# Nanobody mutations at the interface with a GIY-YIG nuclease family protein

The target was a bacterial protein of the GIY-YIG nuclease family. The site spanned exposed strands, neighbouring helices and a proline-rich C-terminal tail.

Target sequence: MDSFFIYIIQSQTTGRFYIGQTNNVYQRVVRHNQGGCTATRNKGPWILCAVRAFNSRAEAMAEERALKAKKSSHFLRWYIQQFPPPASLFP

Starting nanobody sequence: EVQLVESGGGLVQPGGSLTLSCAASGFTFRDYYMAWYRQAPGKKRELVAYISIDGGAIYMKSVKGRFTISRDNAKNSVYLQMNSLRAEDTAVYYCAAIRGGIYPDYWGQGTLVTVSS

Predicted structure:
């Protein structure tokens, strides 16, 4: 059974947050840092700030839309504190 | 030559507090996010907390509410304030520096924290 994740990364050069959805957080963060994603290219390096798992793609997509609609870095910093990445993603 | 030098480890009773320090040299400290890891006897090294270049801190569940990570770019230093210590916090604590992504670029030598009655 596949899991669906919302993740949040922060640019170390601009301080801006990017919100994404994936079934593999590790590989997606690597891709962002290798310049493989247009929206985040040339604004690296990026660090992983949050991961939240969902049982369905529909739930993850709805949450992604809700987070983007907030348009608030203050809210996003609060959200990050609620959903830290799982320790198993780190070496 | 890059160096990360941890200090402040020691023996402390359960419920006690310690402050760990990590002094960095040989790289542009303000461009790196900094992390604390720990390794308990017989266990894999695990992330404890990390702090971005703008000071945003992220804590693993096991330490949230008890530990505080901070940095001082003027002193090229990162700190870990550890409160309400428990026996399971016994470990060697390592400072790490990360340019980006997930893998640390640099590691310190470690400082031992023992929580025991």
């Amino acid at each position: 059974m596949d899991s669906f994740f919302i993740y949040i990364i922060q640019s170390q050069t601009t301080g801006r947050f990017y919100i994404g959805q994936t079934n593999n957080v590790y590989q997606r963060v690597v891709r962002h840092n290798q310049g493989g994603c247009t929206a985040t290219r040339n604004k690296g390096p990026w660090i992983l700030c949050a991961v939240r798992a969902f049982n369905s793609r529909a739930e993850a997509m709805a949450e992604e839309r809700a987070l983007k609609a907030k348009k608030s870095s203050h809210f996003l910093r609060w959200y990050i504190q609620q959903f830290p990445p799982p320790a198993s993603l780190f070496p | 030559e890059v160096q990360l030098v941890e200090s402040g480890g020691g023996l402390v009773q359960p419920g006690g507090s310690l402050t760990l320090s990590c002094a960095a040299s040989g790289f542009t400290f303000r461009d790196y996010y900094m992390a604390w890891y720990r390794q308990a006897p017989g266990k894999k090294r695990e992330l404890v907390a990390y702090i971005s270049i703008d000071g945003g801190a992220i804590y693993m569940k096991s330490v949230k509410g008890r530990f505080t990570i901070s940095r001082d770019n003027a002193k090229n230093s990162v700190y870990l304030q550890m409160n309400s210590l428990r026996a399971e916090d016994t470990a060697v604590y390592y400072c790490a520096a990360i340019r980006g992504g997930i893998y640390p670029d640099y590691w310190g030598q470690g400082t031992l924290v023992t929580v025991s009655s």

Residues are numbered sequentially along each chain, not by an antibody scheme. All structures and binding changes were computed predictions, and none was measured. Each mutant was made from, and compared with, the best design so far, called the parent.

## 1. G100H

G100H was predicted to render the binder far less potent at binding the target than the starting design. Gly100, in CDR3, had only grazed the target's Asn33, Pro45 and Trp46. The histidine mutant could not be placed reliably, so its contacts were unknown. The ring may have crowded this spot, or the loop may have needed glycine's flexibility. Glycine was kept.

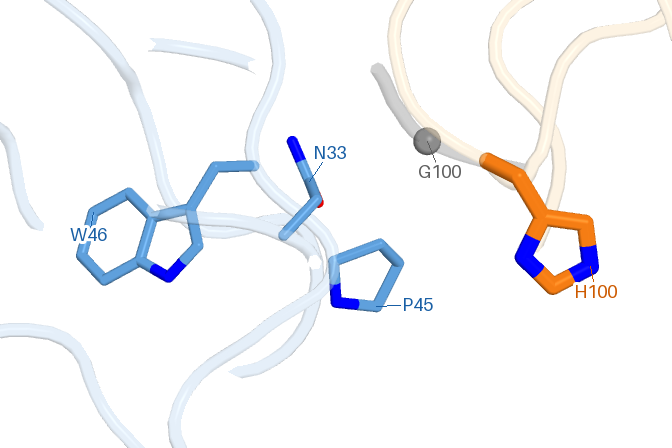
G100H laid onto the parent's pose near target Asn33, Pro45 and Trp46, with the old residue gray, the new one orange and the target's residues blue. Dashes in these pictures mark polar contacts in a single prediction; a bond that most other predictions lack is treated as absent in the text.

## 2. R99S/G101M

Predicted affinity after R99S/G101M was greatly reduced. In the parent's CDR3, Arg99 lay against target Pro45, and Gly101 formed a backbone-to-backbone hydrogen bond with target Trp46. The mutant had no dependable binding mode. Methionine may have obstructed the close approach of the backbones, and serine may have fallen short of the proline, but their effects could not be separated. Neither was carried forward.

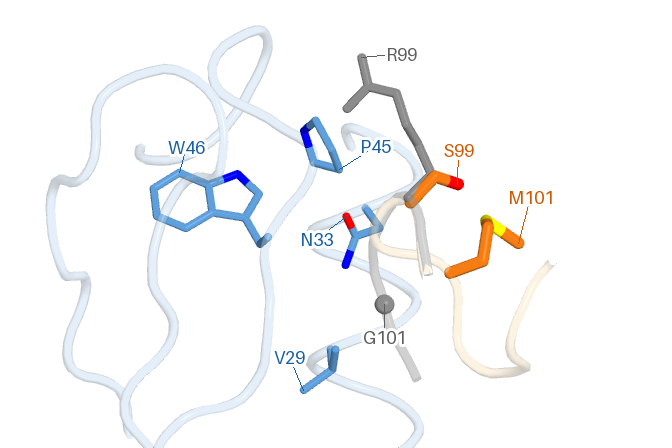
R99S/G101M overlaid on the parent's pose, with target Val29, Asn33, Pro45 and Trp46.

## 3. I53T

I53T was expected to leave the binder much less able to bind the target. Ile53, in CDR2, had rested against target Gln12, and no convincing complex emerged with threonine. Although glutamine has a polar tip, its methylene groups can pack with a hydrocarbon side chain, and the smaller, more polar threonine perhaps covered them poorly. The parent was retained.

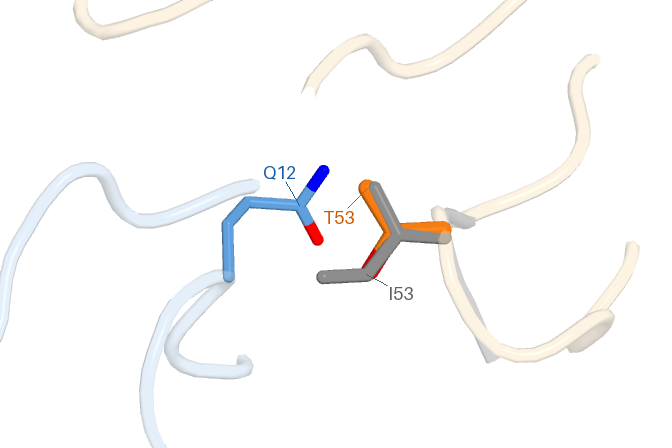
I53T superimposed on the parent's pose beside target Gln12.

## 4. Y33N

Y33N, within CDR1, strongly disfavored binding in the prediction. The binder's Tyr33 had packed against Ile47 on a target strand, whereas the mutant's position on the target was uncertain. An aromatic ring offers an exposed isoleucine a broad face, which a short, polar asparagine probably could not replace. Tyrosine stayed.

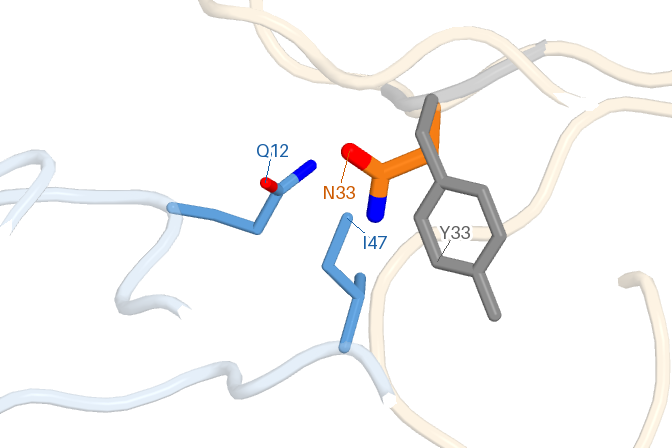
Y33N laid onto the parent's pose, with target Gln12 and Ile47.

## 5. I58V

The binder with I58V was predicted to bind less avidly than the parent. Ile58, in CDR2, had contacted target Cys49 and Ile80, while valine met target Pro84 instead.

Other contacts shifted too. Binder Tyr33 gained a hydrogen bond to target Gln10 and packing with Cys49. Binder Tyr50 gained a hydrogen bond to the backbone of target Cys49 but left Phe90, and binder Tyr103 lost its hydrogen bond to target Tyr26. The gains apparently did not offset the losses, and the mutation was dropped.

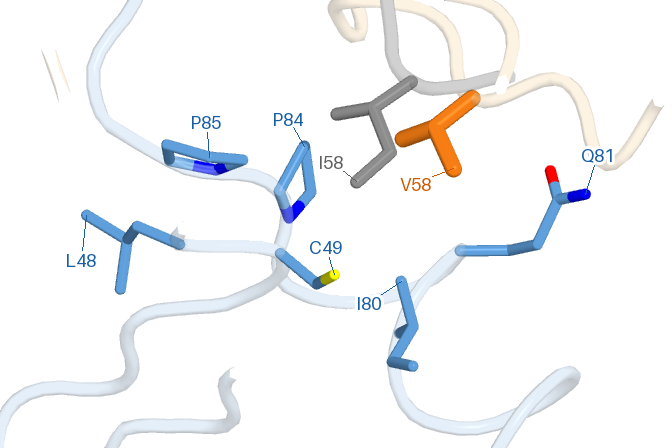
I58V among target Cys49, Ile80, Gln81 and Pro84.

## 6. S52L

S52L rendered the modelled binder more potent at binding the target. Ser52, in CDR2, had merely brushed target Gln10, Gln12 and Ile47. Leucine settled against target Ile47 and Cys49, plausibly covering nonpolar strand surface that serine had left open. The gain came despite loss of the hydrogen bond between binder Tyr103 and target Tyr26. This mutant became the parent.

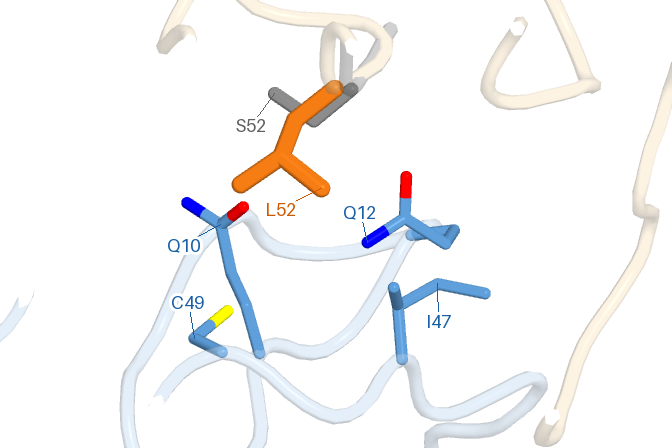
S52L with target Gln10, Gln12, Ile47 and Cys49.

## 7. P104I

Computed affinity after P104I was reduced. Both proline and isoleucine at this CDR3 position contacted target Pro91, but in the mutant, binder Ile102 lost its packing with target Phe90 and binder Tyr103 lost its packing with target Pro91. Proline restricts the backbone, so it may have held its neighbours against the target's tail. Pro104 was retained.

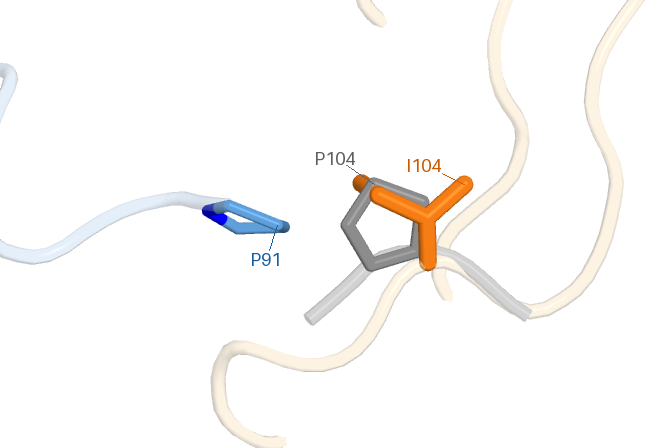
P104I beside target Pro91.

## 8. Y50V

Y50V was predicted to leave the binder far less able to bind. Tyr50, in CDR2, had both hydrogen-bonded to the backbone of target Leu48 and packed against target Phe90. No trustworthy arrangement was found for the mutant. Valine has neither the hydroxyl nor the reach of tyrosine, so it probably served neither role. The parent stood.

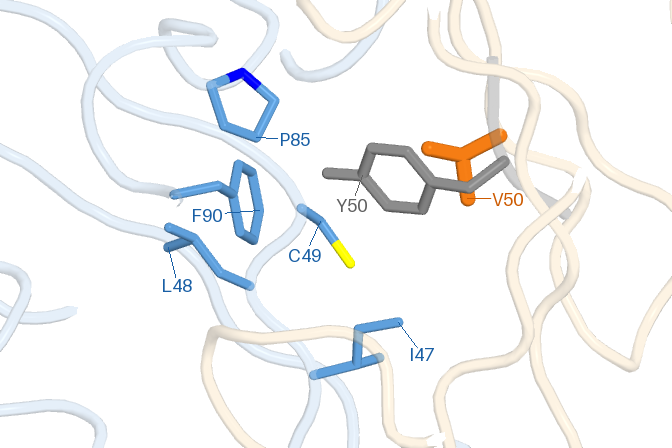
Y50V with target Ile47, Leu48, Cys49 and Phe90.

## 9. G100Y

G100Y, within CDR3, disfavored predicted binding. Glycine had made only glancing contact with target Asn33, Pro45, Trp46 and Ile47. Tyrosine packed against Asn33 and Pro45, but binder Ile102 came away from target Val29. Together with the histidine mutant, this suggested that a bulky residue here disturbed the loop's fit, even when it found contacts of its own. The mutation was not kept.

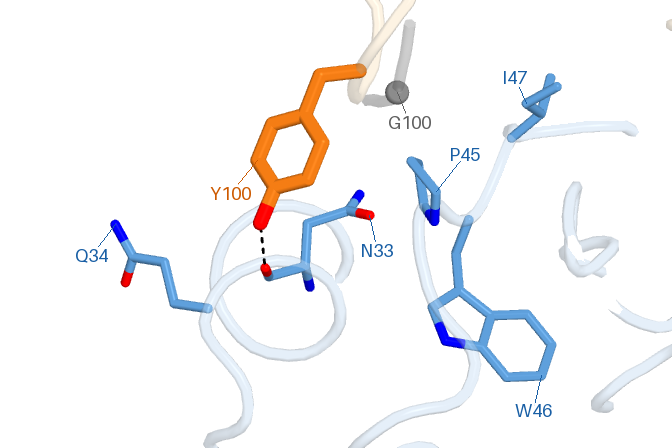
G100Y near target Asn33, Pro45, Trp46 and Ile47.

## 10. I58V with Leu52 present

The binder with I58V, now made from the S52L parent, was expected to bind far less avidly. Binder Ile58 had bridged target Cys49, Ile80 and Pro84, and valine held only Ile80. Valine fared worse in both backgrounds, which suggested that isoleucine's extra carbon helped span the gap between the target's strand and helix. Isoleucine remained.

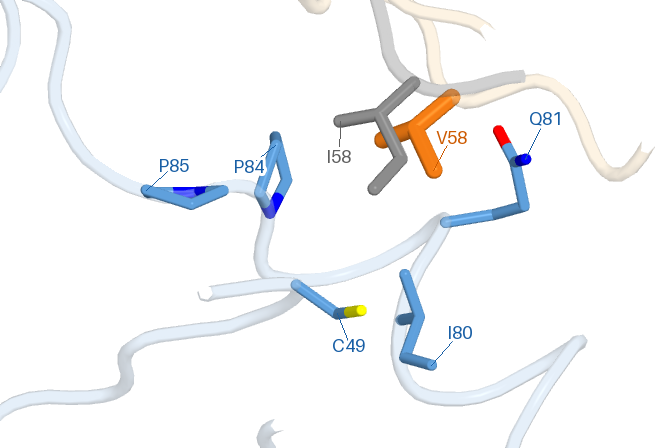
I58V with target Cys49, Ile80, Pro84 and Pro85.

## 11. I102L/Y103N

I102L/Y103N was predicted to render the binder more potent at binding than the parent. In CDR3, Ile102 had contacted target Tyr26, Val29, Leu48 and Phe90, and leucine kept all but Val29. Binder Tyr103 had lain against target Tyr26 and Pro91, whereas asparagine hydrogen-bonded to Tyr26.

The new polar contact may have helped, or leucine's different branching may have suited the hydrophobic patch. Neither mutation was tried alone, so the credit belonged to the pair. Both joined S52L in the parent.

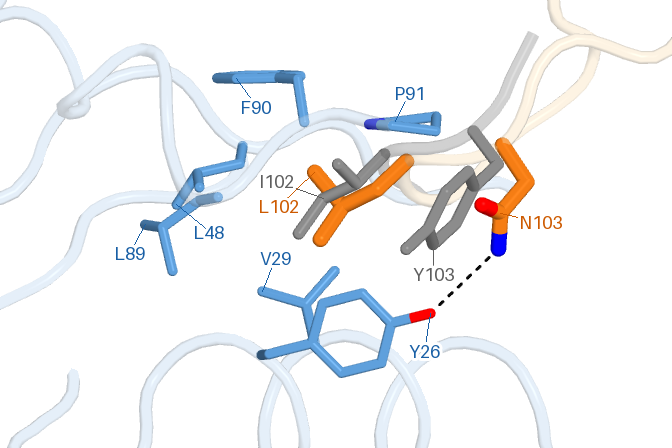
I102L/Y103N with target Tyr26, Val29, Leu48, Phe90 and Pro91.

## 12. G101D

Predicted affinity after G101D fell sharply. The backbone hydrogen bond from binder Gly101 to target Trp46 disappeared, and aspartate only skimmed target Val30 and Asn33. New packing of binder Leu102 with target Leu89, and of binder Asn103 with target Pro91, did not compensate. A side chain here probably hindered backbone pairing, which would also fit the earlier double mutant containing G101M. Glycine was kept.

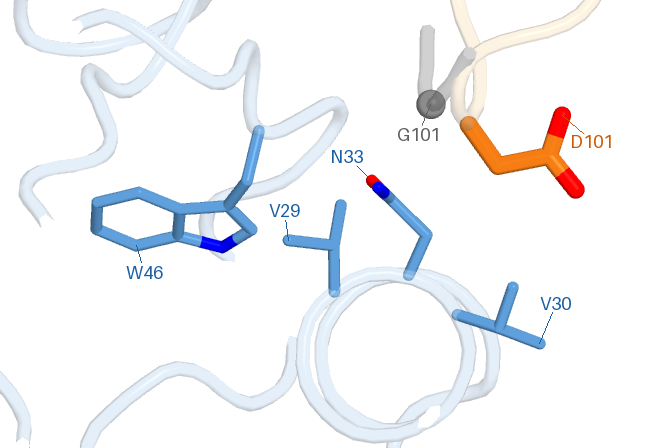
G101D near target Val29, Val30, Asn33 and Trp46.

## 13. Y33F/Y50L

Y33F/Y50L, within CDR1 and CDR2, was computed to disfavor binding strongly. In the parent, Tyr33 covered target Ile47, while Tyr50 engaged target Phe90 and the Leu48 backbone. The mutant could not be positioned with confidence. Phenylalanine preserved a ring, whereas leucine gave up both ring and hydroxyl. That, along with Y50V, made Y50L the likelier cause, though Y33F could have contributed. Both were discarded.

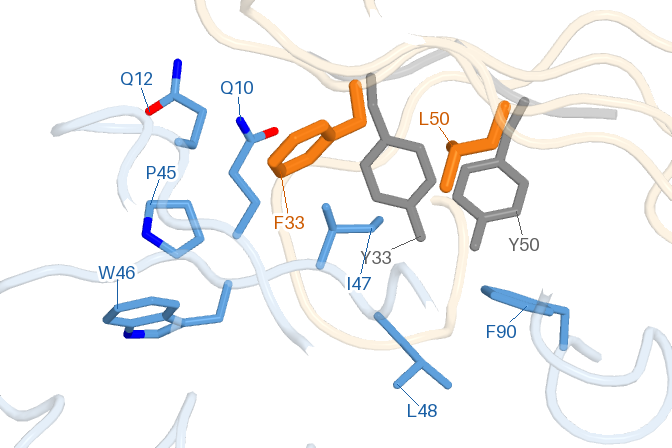
Y33F/Y50L with target Gln10, Ile47, Leu48 and Phe90.

## 14. I58D

The binder with I58D was predicted to bind much less avidly than the parent. Its Ile58 had sat among target Cys49, Ile80 and Pro84, and the aspartate mutant gave no reliable complex. Burying a carboxylate in such nonpolar surroundings would probably strip away its water without supplying a partner for the charge. The parent was unchanged.

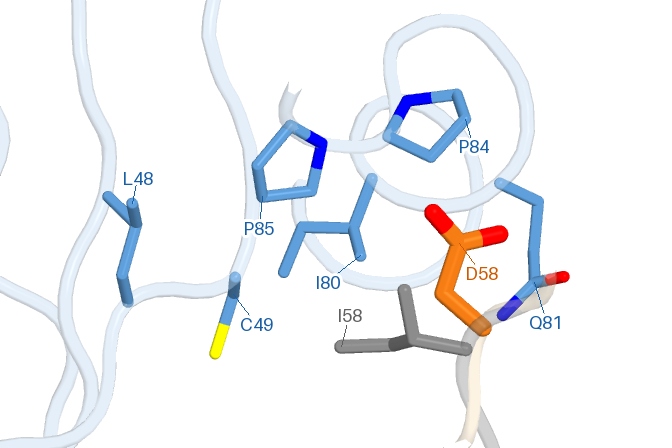
I58D overlaid on the parent's pose among target Cys49, Ile80 and Pro84.

## 15. G56I

G56I was expected to leave the binder better able to bind the target. Gly56, in CDR2, had made no consistent contact. Isoleucine reached target Phe17 and Arg77, and binder Leu52 gained packing with target Gln10. A branched hydrocarbon suits both an aromatic ring and the aliphatic stem of arginine, so it likely filled unused space. G56I was carried forward.

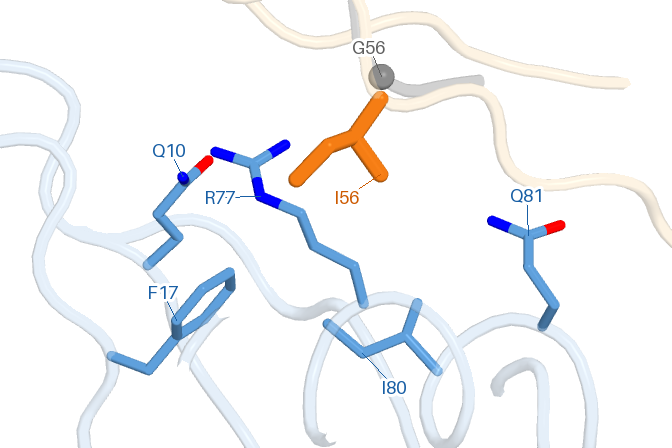
G56I with target Gln10, Phe17, Arg77 and Ile80.

## 16. R99K

R99K left the modelled binder about as potent at binding as the parent. Arg99, in CDR3, had packed against target Pro45, while lysine only lightly touched target Pro45 and Ile47. Both side chains are long and positively charged, and arginine's closer packing seemed to add little. With no clear gain, the parent was retained.

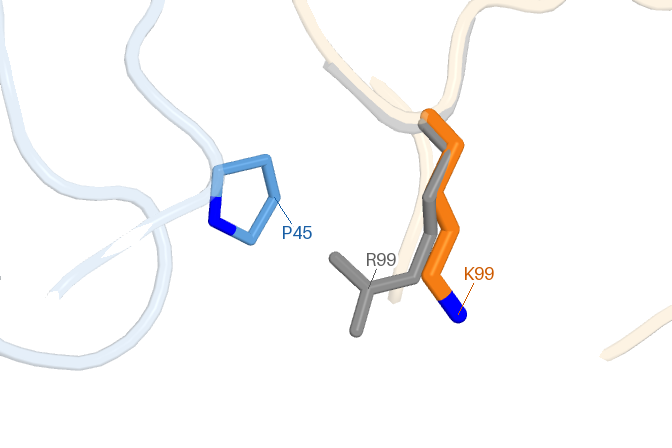
R99K beside target Pro45.

## The final design

The best design carried S52L/G56I/I102L/Y103N. It was predicted to bind far better than the starting nanobody, and its interface was modelled with confidence.

Final sequence: EVQLVESGGGLVQPGGSLTLSCAASGFTFRDYYMAWYRQAPGKKRELVAYILIDGIAIYMKSVKGRFTISRDNAKNSVYLQMNSLRAEDTAVYYCAAIRGGLNPDYWGQGTLVTVSS

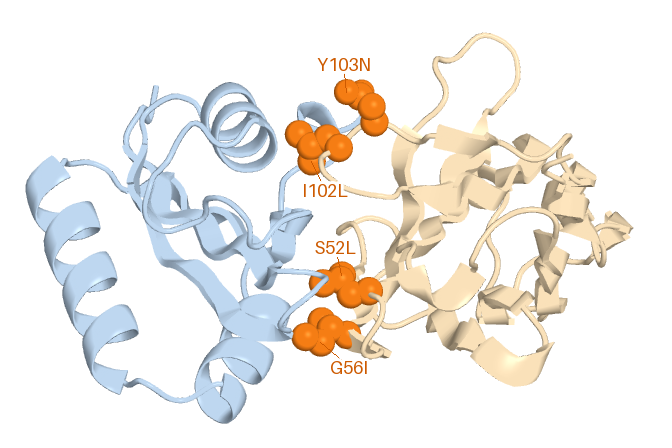
The whole final complex, with the target pale blue, the binder pale orange and the side chains that differ from the start as orange spheres.

## What this target wanted from a binder

The predictions favored sizeable aliphatic side chains in CDR2: Leu52 against target Gln10 and Ile47, Ile53 against Gln12, Ile56 against Phe17 and Arg77, and Ile58 among Cys49, Ile80 and Pro84. They also favored keeping binder Tyr33 over target Ile47, and binder Tyr50 where it could reach both target Phe90 and the Leu48 backbone.

In CDR3, they favored glycine at positions 100 and 101, the latter pairing with the backbone of target Trp46, and proline at 104 against target Pro91. Binder Leu102 and Asn103 were favored as a pair. The leucine lay against target Tyr26, Leu48 and Phe90, although the asparagine's hydrogen bond was not among the final design's main contacts.

Several contacts were present at both start and finish but were never tested by mutation. Binder Asp54 formed a hydrogen bond with target Gln10 and a salt bridge with Arg77, and binder Ala57 and Lys64 hydrogen-bonded to target Gln81. Framework Leu47 and Met60 met target Phe90 and Ala87, respectively.

Binder position 99 tolerated lysine. The predictions argued against bulky replacements for the two CDR3 glycines, smaller or more polar residues at 53 and 58, nonaromatic residues at 33 and 50, and giving up Pro104 for isoleucine. They favored adding hydrophobic bulk where a small CDR2 residue had left nearby target surface uncovered.